Side-chain chemistry in a minibinder for HmoB

How does a small helical protein fit a surface that mixes aromatic rings, polar groups and charges of both signs? This site on the heme-degrading monooxygenase HmoB spreads all three across helices and strands. Covering a nonpolar group releases ordered water, while covering a polar one carries a cost unless it finds a new partner.

Target sequence: MSNFVAINRIYCREDYRARFEQLFATRAHAIDRMPGFLGMQVLRPQRDGEPYLVVSFWESKEAFEAWTGSPEFLEGHRRGFEDVRRAREQGQEPPMRSEFVTYDVIAR

Starting minibinder, 74 residues: SFAEKVRRAKSHALKLARYVRGIAKENAVFSGEAQEIVEKAEATDSEDELEGLFEEAIHLFFKLMDSAGAEKAQ

Backbone model:
Amino acid sequence: MSNFVAINRIYCREDYRARFEQLFATRAHAIDRMPGFLGMQVLRPQRDGEPYLVVSFWESKEAFEAWTGSPEFLEGHRRGFEDVRRAREQGQEPPMRSEFVTYDVIAR
Amino acid sequence: SFAEKVRRAKSHALKLARYVRGIAKENAVFSGEAQEIVEKAEATDSEDELEGLFEEAIHLFFKLMDSAGAEKAQ
């Protein structure tokens, strides 16, 4: 059985960083109850220009996939999409951009 | 079983692609891409193809979060 890791690398516009961190500070934690969820860490970069990392750990790839189709996943991202939409409507640069990658765990 | 694995893979790909289609409904390019994923996922029983479609759907989801310009094609 291979544990699975999903990483979202998020580059925030400088003036969005406080809001981005607030969104995670006030999240509902519904992911904690998802089957096969092992944990999540949100990491702030040490250097300017480097991305935040949203790292989630899962028993399997299937457990992660089930989460992405869940109401909890949709609700967890709603506020971020609203921020993106608002920035666009106001003619602002996007508040963030993301790079999504996944890994199998091969050692621990 | 094999059939159960395919059914679950299909369910995951469809749920995500349909969600992406919904949040992209005012962007014809992204909503069209999501709809194509839905149609392909409905049509196949290949687990490998369904995993690829799921991957396409998740990348499209995050592309929507990135793009200021792509969400308002004029």

All structures and binding effects described here are computed, and none has been measured. Each step is compared with the reference, meaning the best design so far, which at first is the starting minibinder. Mutated positions always belong to the binder.

Step 1. Problem: Binder D66, in helix 3, rests against target R97 and S98 and hydrogen-bonds to both the backbone and side chain of S98. Is D to W at position 66 predicted to give a stronger binder, a weaker binder or no change? Solution: A weaker binder, so D66 stays. The variant cannot be placed reliably on the target. A likely reason is that bulky tryptophan cannot accept hydrogen bonds as aspartate does.

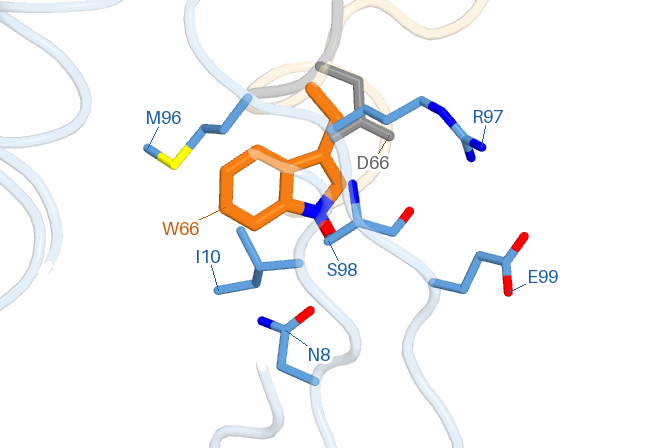
D to W at position 66 near target M96, R97 and S98, with the old side chain gray, the new one orange and target residues blue. Only one of the repeated predictions is pictured each time, with dashes for its possible hydrogen bonds; the text follows the consensus of the predictions, so the two can differ.

Step 2. Problem: Binder I58, in helix 3, touches target T68 and F100. What does I to W at position 58 do to the modelled strength of the complex? Solution: It weakens it greatly, and I58 is kept. No trustworthy arrangement of the two proteins emerges. The space between those target residues probably suits a compact side chain and cannot hold a double ring.

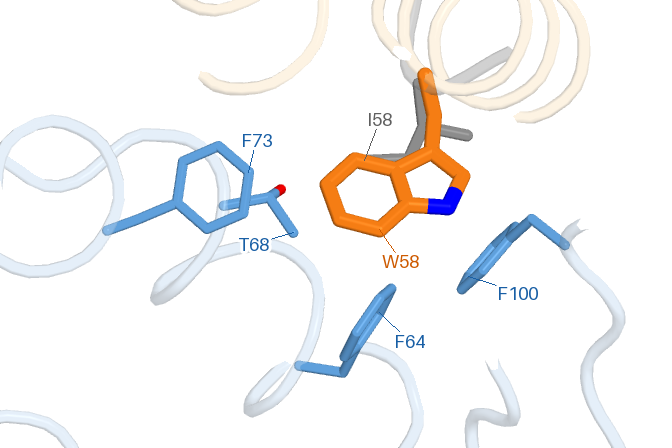
I to W at position 58, with target F64, T68, F73 and F100.

Step 3. Problem: Binder F62, in helix 3, lies against target N8 and F100. What is the predicted effect of F to Y at position 62 on binding? Solution: Positive, and this variant becomes the reference. Y62 keeps both contacts, reaches target H77, and hydrogen-bonds to N8 and H77, while its backbone bonds to target S98. An aromatic side chain that extends to H77 plausibly fills this partly polar spot better.

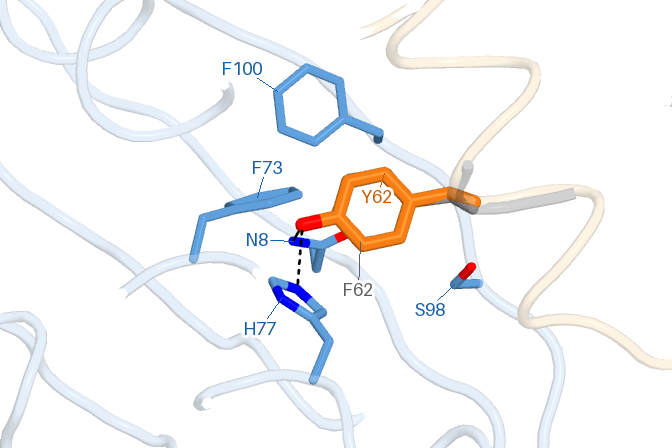
F to Y at position 62, with target N8, H77, S98 and F100.

Step 4. Problem: Binder Y62 now spans target N8, H77 and F100. Is a gain, a loss or no change in binding expected from Y to I at position 62? Solution: A large loss, so tyrosine remains. The model finds no dependable placement for this variant. Isoleucine is hydrophobic but short and branched, and it presumably lacks the reach and flat face of a ring.

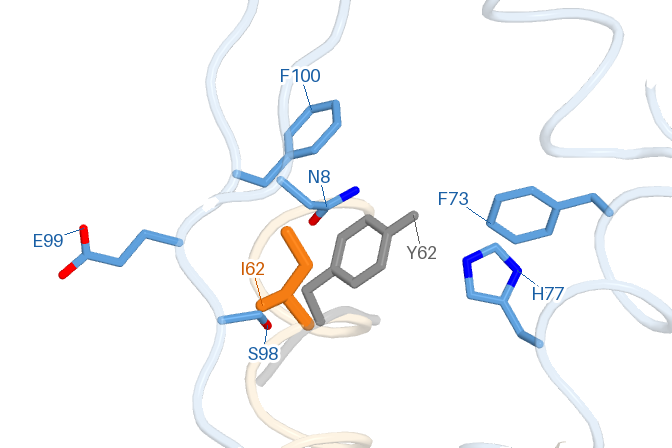
Y to I at position 62, with the variant laid onto the earlier design's pose beside target N8, H77 and F100.

Step 5. Problem: Binder A68, in the loop after helix 3, has no lasting contact with the target. Where does the prediction sort A to G at position 68: stronger binder, weaker binder or no change? Solution: A much stronger binder, and the new reference. The G68 backbone hydrogen-bonds to target R88, and binder Y19 gains packing and a hydrogen bond with target S70. Binder L64 and M65 ease away from target F81 and G80, respectively. Glycine may let the loop turn in a way alanine resists, though the contacts alone do not explain so large an effect.

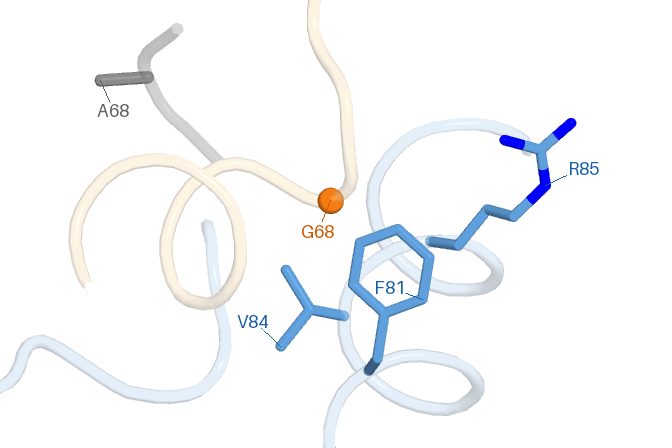
A to G at position 68, with the old binder laid onto the new pose near target F81, V84 and R85.

Step 6. Problem: Binder E33, in helix 2, makes no consistent contact with the target. What does E to K at position 33 do to the computed strength of the complex? Solution: Nothing notable, and the reference keeps E33. Lysine finds no partner on the target either, so the reversed charge is probably too remote to matter.

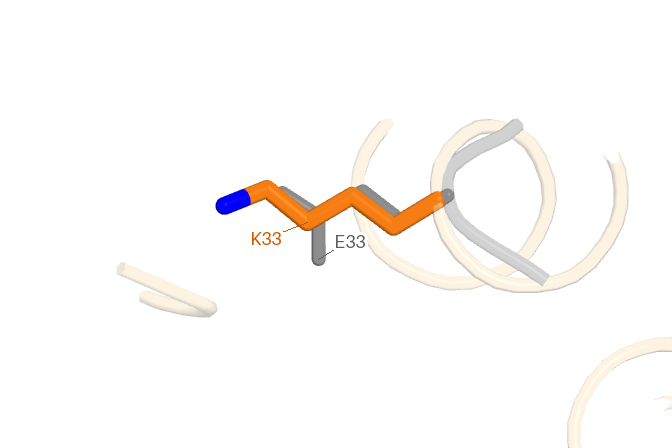
E to K at position 33, with no target residue close enough to be drawn.

Step 7. Problem: Binder Y19, in helix 1, covers target G69, S70 and L74 and hydrogen-bonds to the backbones of the first two. What is the predicted effect of Y to G at position 19 on binding? Solution: Neutral, so the mutation is not carried forward. Glycine holds none of those contacts, but binder H12 gains a hydrogen bond to target E65, and binder I58 and M65 settle against target T68 and H77, respectively. These gains may compensate, or the ring may simply contribute little.

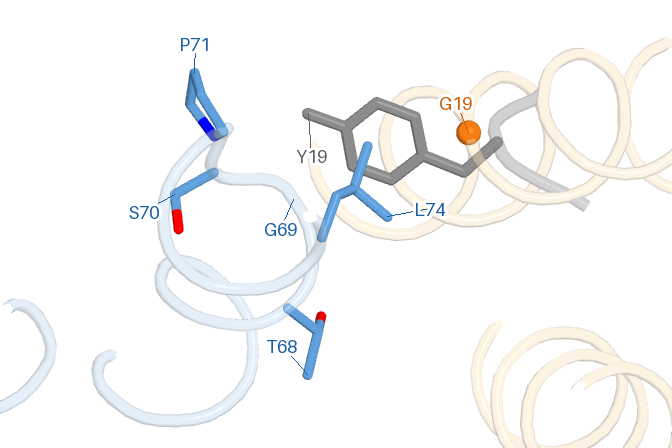
Y to G at position 19, with target G69, S70 and L74.

Step 8. Problem: Binder F54, in helix 3, presses against target F64, E65 and T68. Does the model give a gain, a loss or no change in binding from F to K at position 54? Solution: A large loss, and the reference stands. Lysine forms a salt bridge with target E65, but the binder shifts. Its H12 trades target A66 for T68 and G69, its R8 loses a salt bridge to target E62, and its L16 leaves T68. A charge pair apparently cannot replace the ring's broad packing.

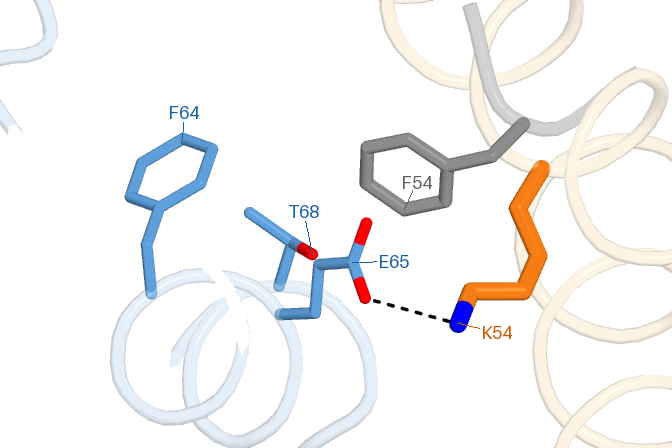
F to K at position 54, with target F64, E65 and T68.

Step 9. Problem: In helix 3, binder F54 meets target F64, E65 and T68, while binder L64 only grazes target F81. Are F to W at position 54 and L to F at position 64 together predicted to give a stronger binder, a weaker binder or no change? Solution: A stronger binder, and both enter the reference. W54 lies against target K61, F64 and E65 and hydrogen-bonds to T68, while binder F64 rests on target F81. Binder I58 gains contact with T68, and binder I23 loses F81. The larger rings probably cover the surface better, but the credit cannot be divided between them.

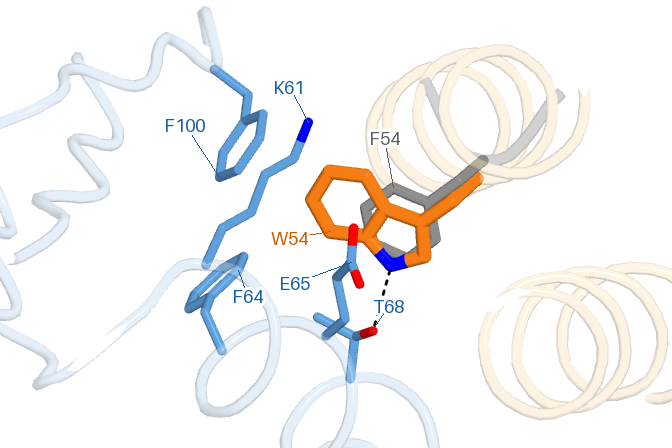
F to W at position 54, with target K61, F64, E65 and T68.

Step 10. Problem: Binder Y62 touches target N8, H77 and F100, with hydrogen bonds to the first two. What does Y to W at position 62 do to the predicted strength of the complex? Solution: Nothing notable, so Y62 stays. Tryptophan touches the same residues without the hydrogen bonds, and binder M65 picks up target H77. This suggests that aromatic coverage matters more here than the hydroxyl's bonds.

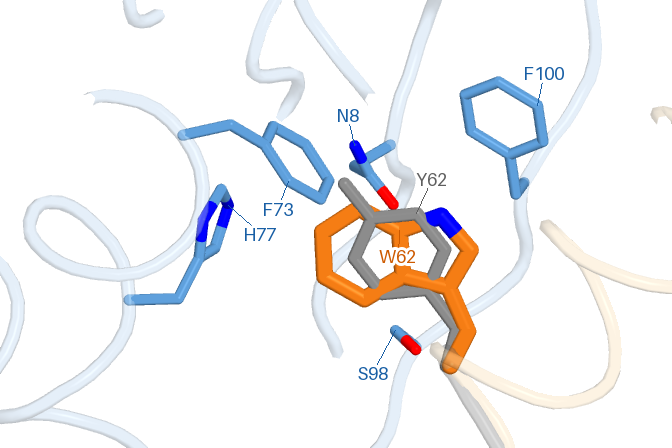
Y to W at position 62, with target N8, F73, H77 and F100.

Step 11. Problem: Binder D66 sits against target R97 and S98 and hydrogen-bonds to the latter. What is the computed effect of D to P at position 66 on binding? Solution: Strongly negative, and D66 is retained. Proline touches target V84, M96, R97 and S98 but makes no hydrogen bonds to them. The binder moves: its M65 gains target H77, its F61 leaves target L74, and its Y62 loses the N8 bond and H77 packing. Losing the bonds to S98 probably hurts, and proline may also distort the helix.

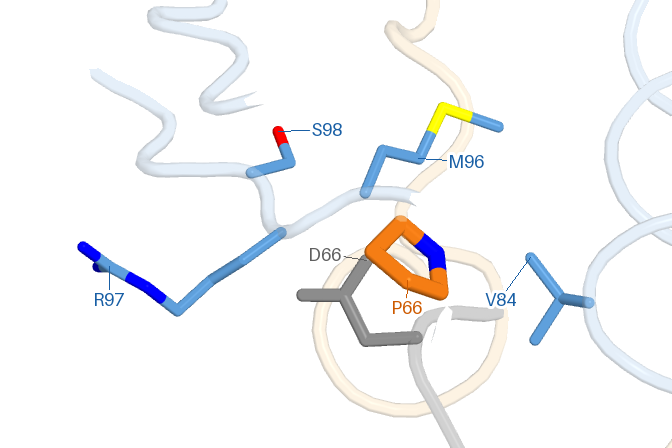
D to P at position 66, with target V84, M96, R97 and S98.

Step 12. Problem: Binder W54 covers target K61, F64 and E65 and hydrogen-bonds to T68. Gain, loss or no change in predicted affinity from W to M at position 54? Solution: Loss, so tryptophan remains. Methionine touches only target E65 and T68. Binder I58 switches from target T68 to F64, and binder Y62 loses its bond to target N8. A slim, flexible chain seems a poor substitute for the wide ring.

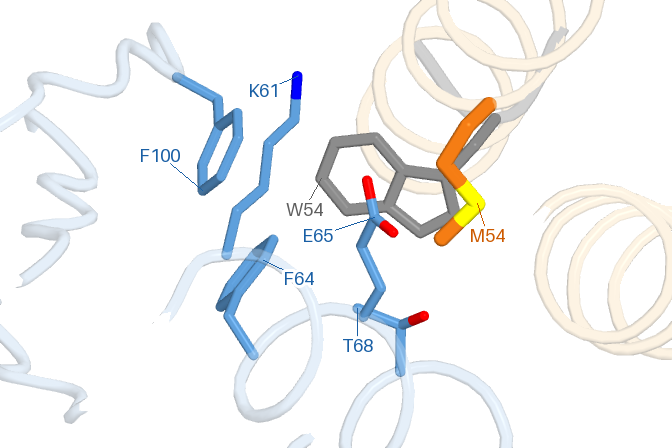
W to M at position 54, with target K61, F64, E65 and T68.

Step 13. Problem: Binder A70, in the terminal loop, just brushes target R88. Does A to I at position 70 count as a predicted stronger binder, weaker binder or no change? Solution: No change, and A70 stays. Isoleucine leans on R88, while binder G68 loses its backbone hydrogen bond to that residue. The two effects may cancel, or neither contact may be worth much.

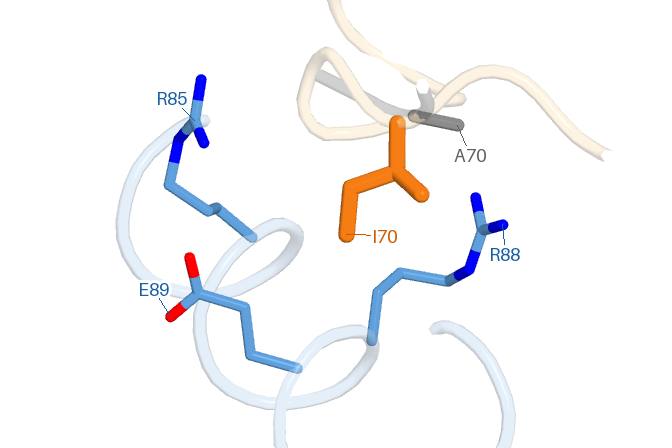
A to I at position 70, with target R85, R88 and E89.

Step 14. Problem: Binder E51, in helix 3, forms a salt bridge with target K61 but also lies near the like charge of target E65. What does E to Q at position 51 do to the modelled strength of the complex? Solution: Nothing notable, and E51 is kept. Glutamine hardly reaches K61. Removing the charge probably gives up an attraction and a repulsion of similar size.

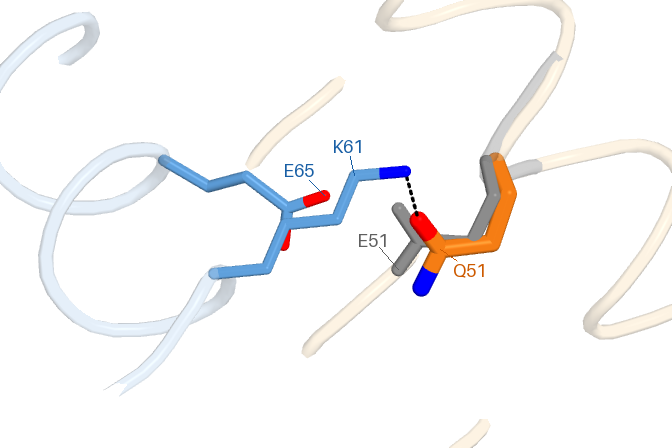
E to Q at position 51, with target K61 and E65.

Step 15. Problem: Binder F64 rests on target F81. What is the expected effect of F to Y at position 64 on binding? Solution: Neutral, leaving the reference as it is. Tyrosine makes the same contact with F81, and its hydroxyl appears to add nothing.

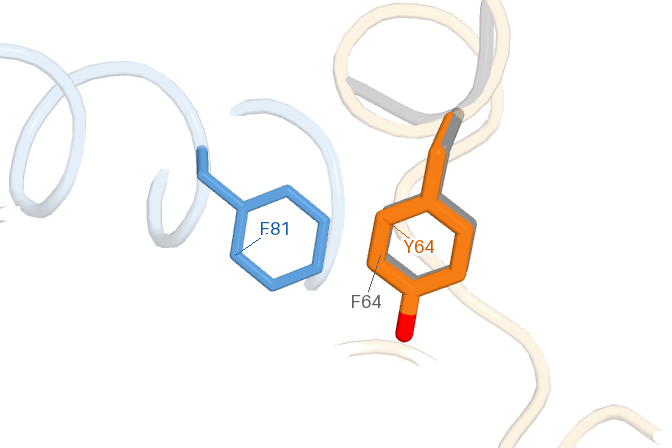
F to Y at position 64, with target F81.

Step 16. Problem: Binder Y19 touches target G69, S70 and L74 and hydrogen-bonds to the G69 backbone. Gain, loss or no change in computed binding from Y to W at position 19? Solution: No change, so Y19 stays. Tryptophan lies over target S70, P71 and L74 without the hydrogen bond. Since glycine is also tolerated, this position probably bears little of the load.

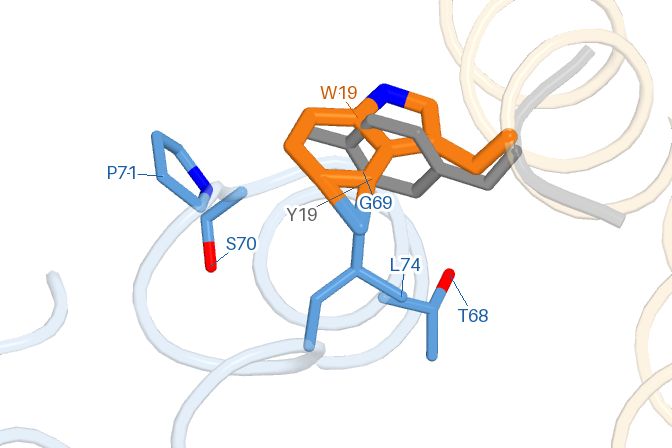
Y to W at position 19, with target G69, S70, P71 and L74.

Step 17. Problem: Binder Y62 fits against target N8, H77 and F100, bonding to N8 and H77. Is Y to E at position 62 modelled as a stronger binder, a weaker binder or no change? Solution: A much weaker binder, and Y62 is retained. Glutamate keeps only the F100 contact. Like isoleucine it has no ring, and partly burying its charge may add a further cost.

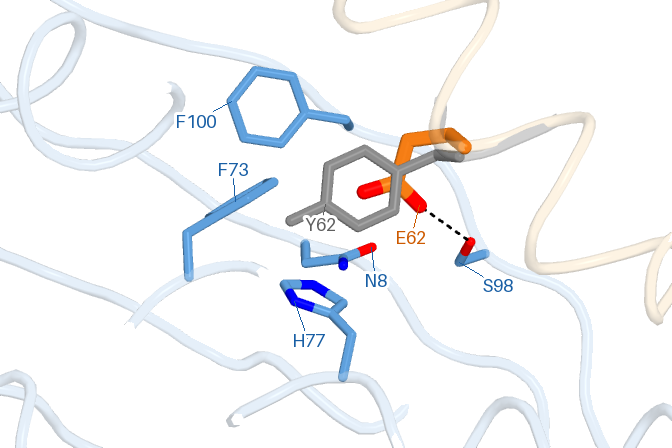
Y to E at position 62, with target N8, H77 and F100.

Step 18. Problem: Binder R8, in helix 1, lies against target E62 and forms a salt bridge with it. What does R to K at position 8 do to the predicted strength of the complex? Solution: Nothing notable, so R8 remains. Lysine still touches E62 but without the bridge, and binder H12 gains a hydrogen bond to E62. That bond may compensate, or the bridge may be a minor contributor.

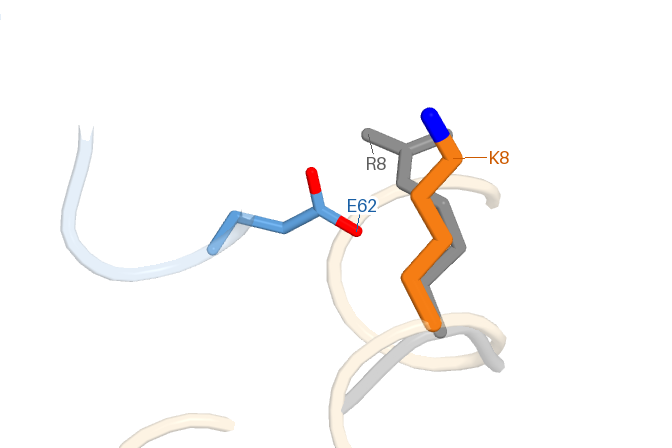
R to K at position 8, with target E62.

Step 19. Problem: Binder W54 spreads across target K61, F64 and E65 and bonds to T68. What is the predicted effect of W to Y at position 54 on binding? Solution: Negative, and W54 stays. Tyrosine touches target E65 and T68 and still hydrogen-bonds to T68, but like methionine it misses K61 and F64. Tryptophan's advantage therefore seems to lie in its wider coverage.

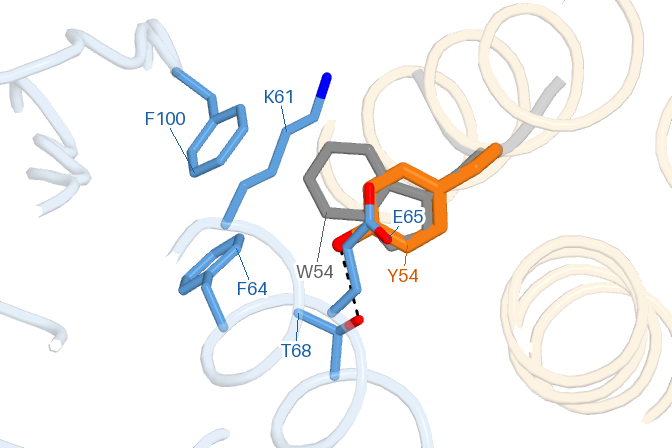
W to Y at position 54, with target K61, F64, E65 and T68.

The best design overall is the reference set at step 9. It carries F to W at position 54, F to Y at position 62, L to F at position 64 and A to G at position 68. It is predicted to bind far better than the start, and its interface is modelled with confidence.

Final sequence: SFAEKVRRAKSHALKLARYVRGIAKENAVFSGEAQEIVEKAEATDSEDELEGLWEEAIHLFYKFMDSGGAEKAQ

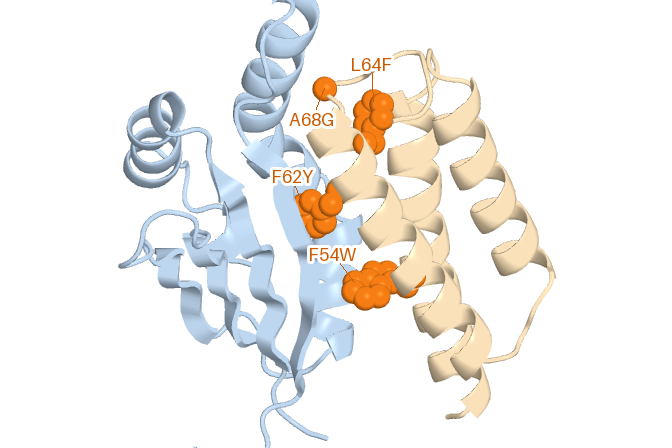
The whole final complex, with the target pale blue, the binder pale orange and the side chains that differ from the start as orange spheres.

What does this target want from a binder? The predictions favor an interface carried by binder helix 3. At position 54 they prefer tryptophan, which covers target K61, F64 and E65, and at 58 a compact isoleucine between target T68 and F100. At 62 they favor tyrosine or tryptophan spanning target N8, H77 and F100, and at 66 an aspartate that hydrogen-bonds to target S98. Phenylalanine and tyrosine serve about equally at 64, against target F81. Just beyond the helix, glycine is strongly favored over alanine at 68.

The predictions tolerate the mutations tried at binder positions 8, 19, 33, 51 and 70, even where a hydrogen bond or salt bridge disappears. They argue against methionine, tyrosine and especially lysine at 54, tryptophan at 58, isoleucine or glutamate in place of the ring at 62, and tryptophan or proline at 66.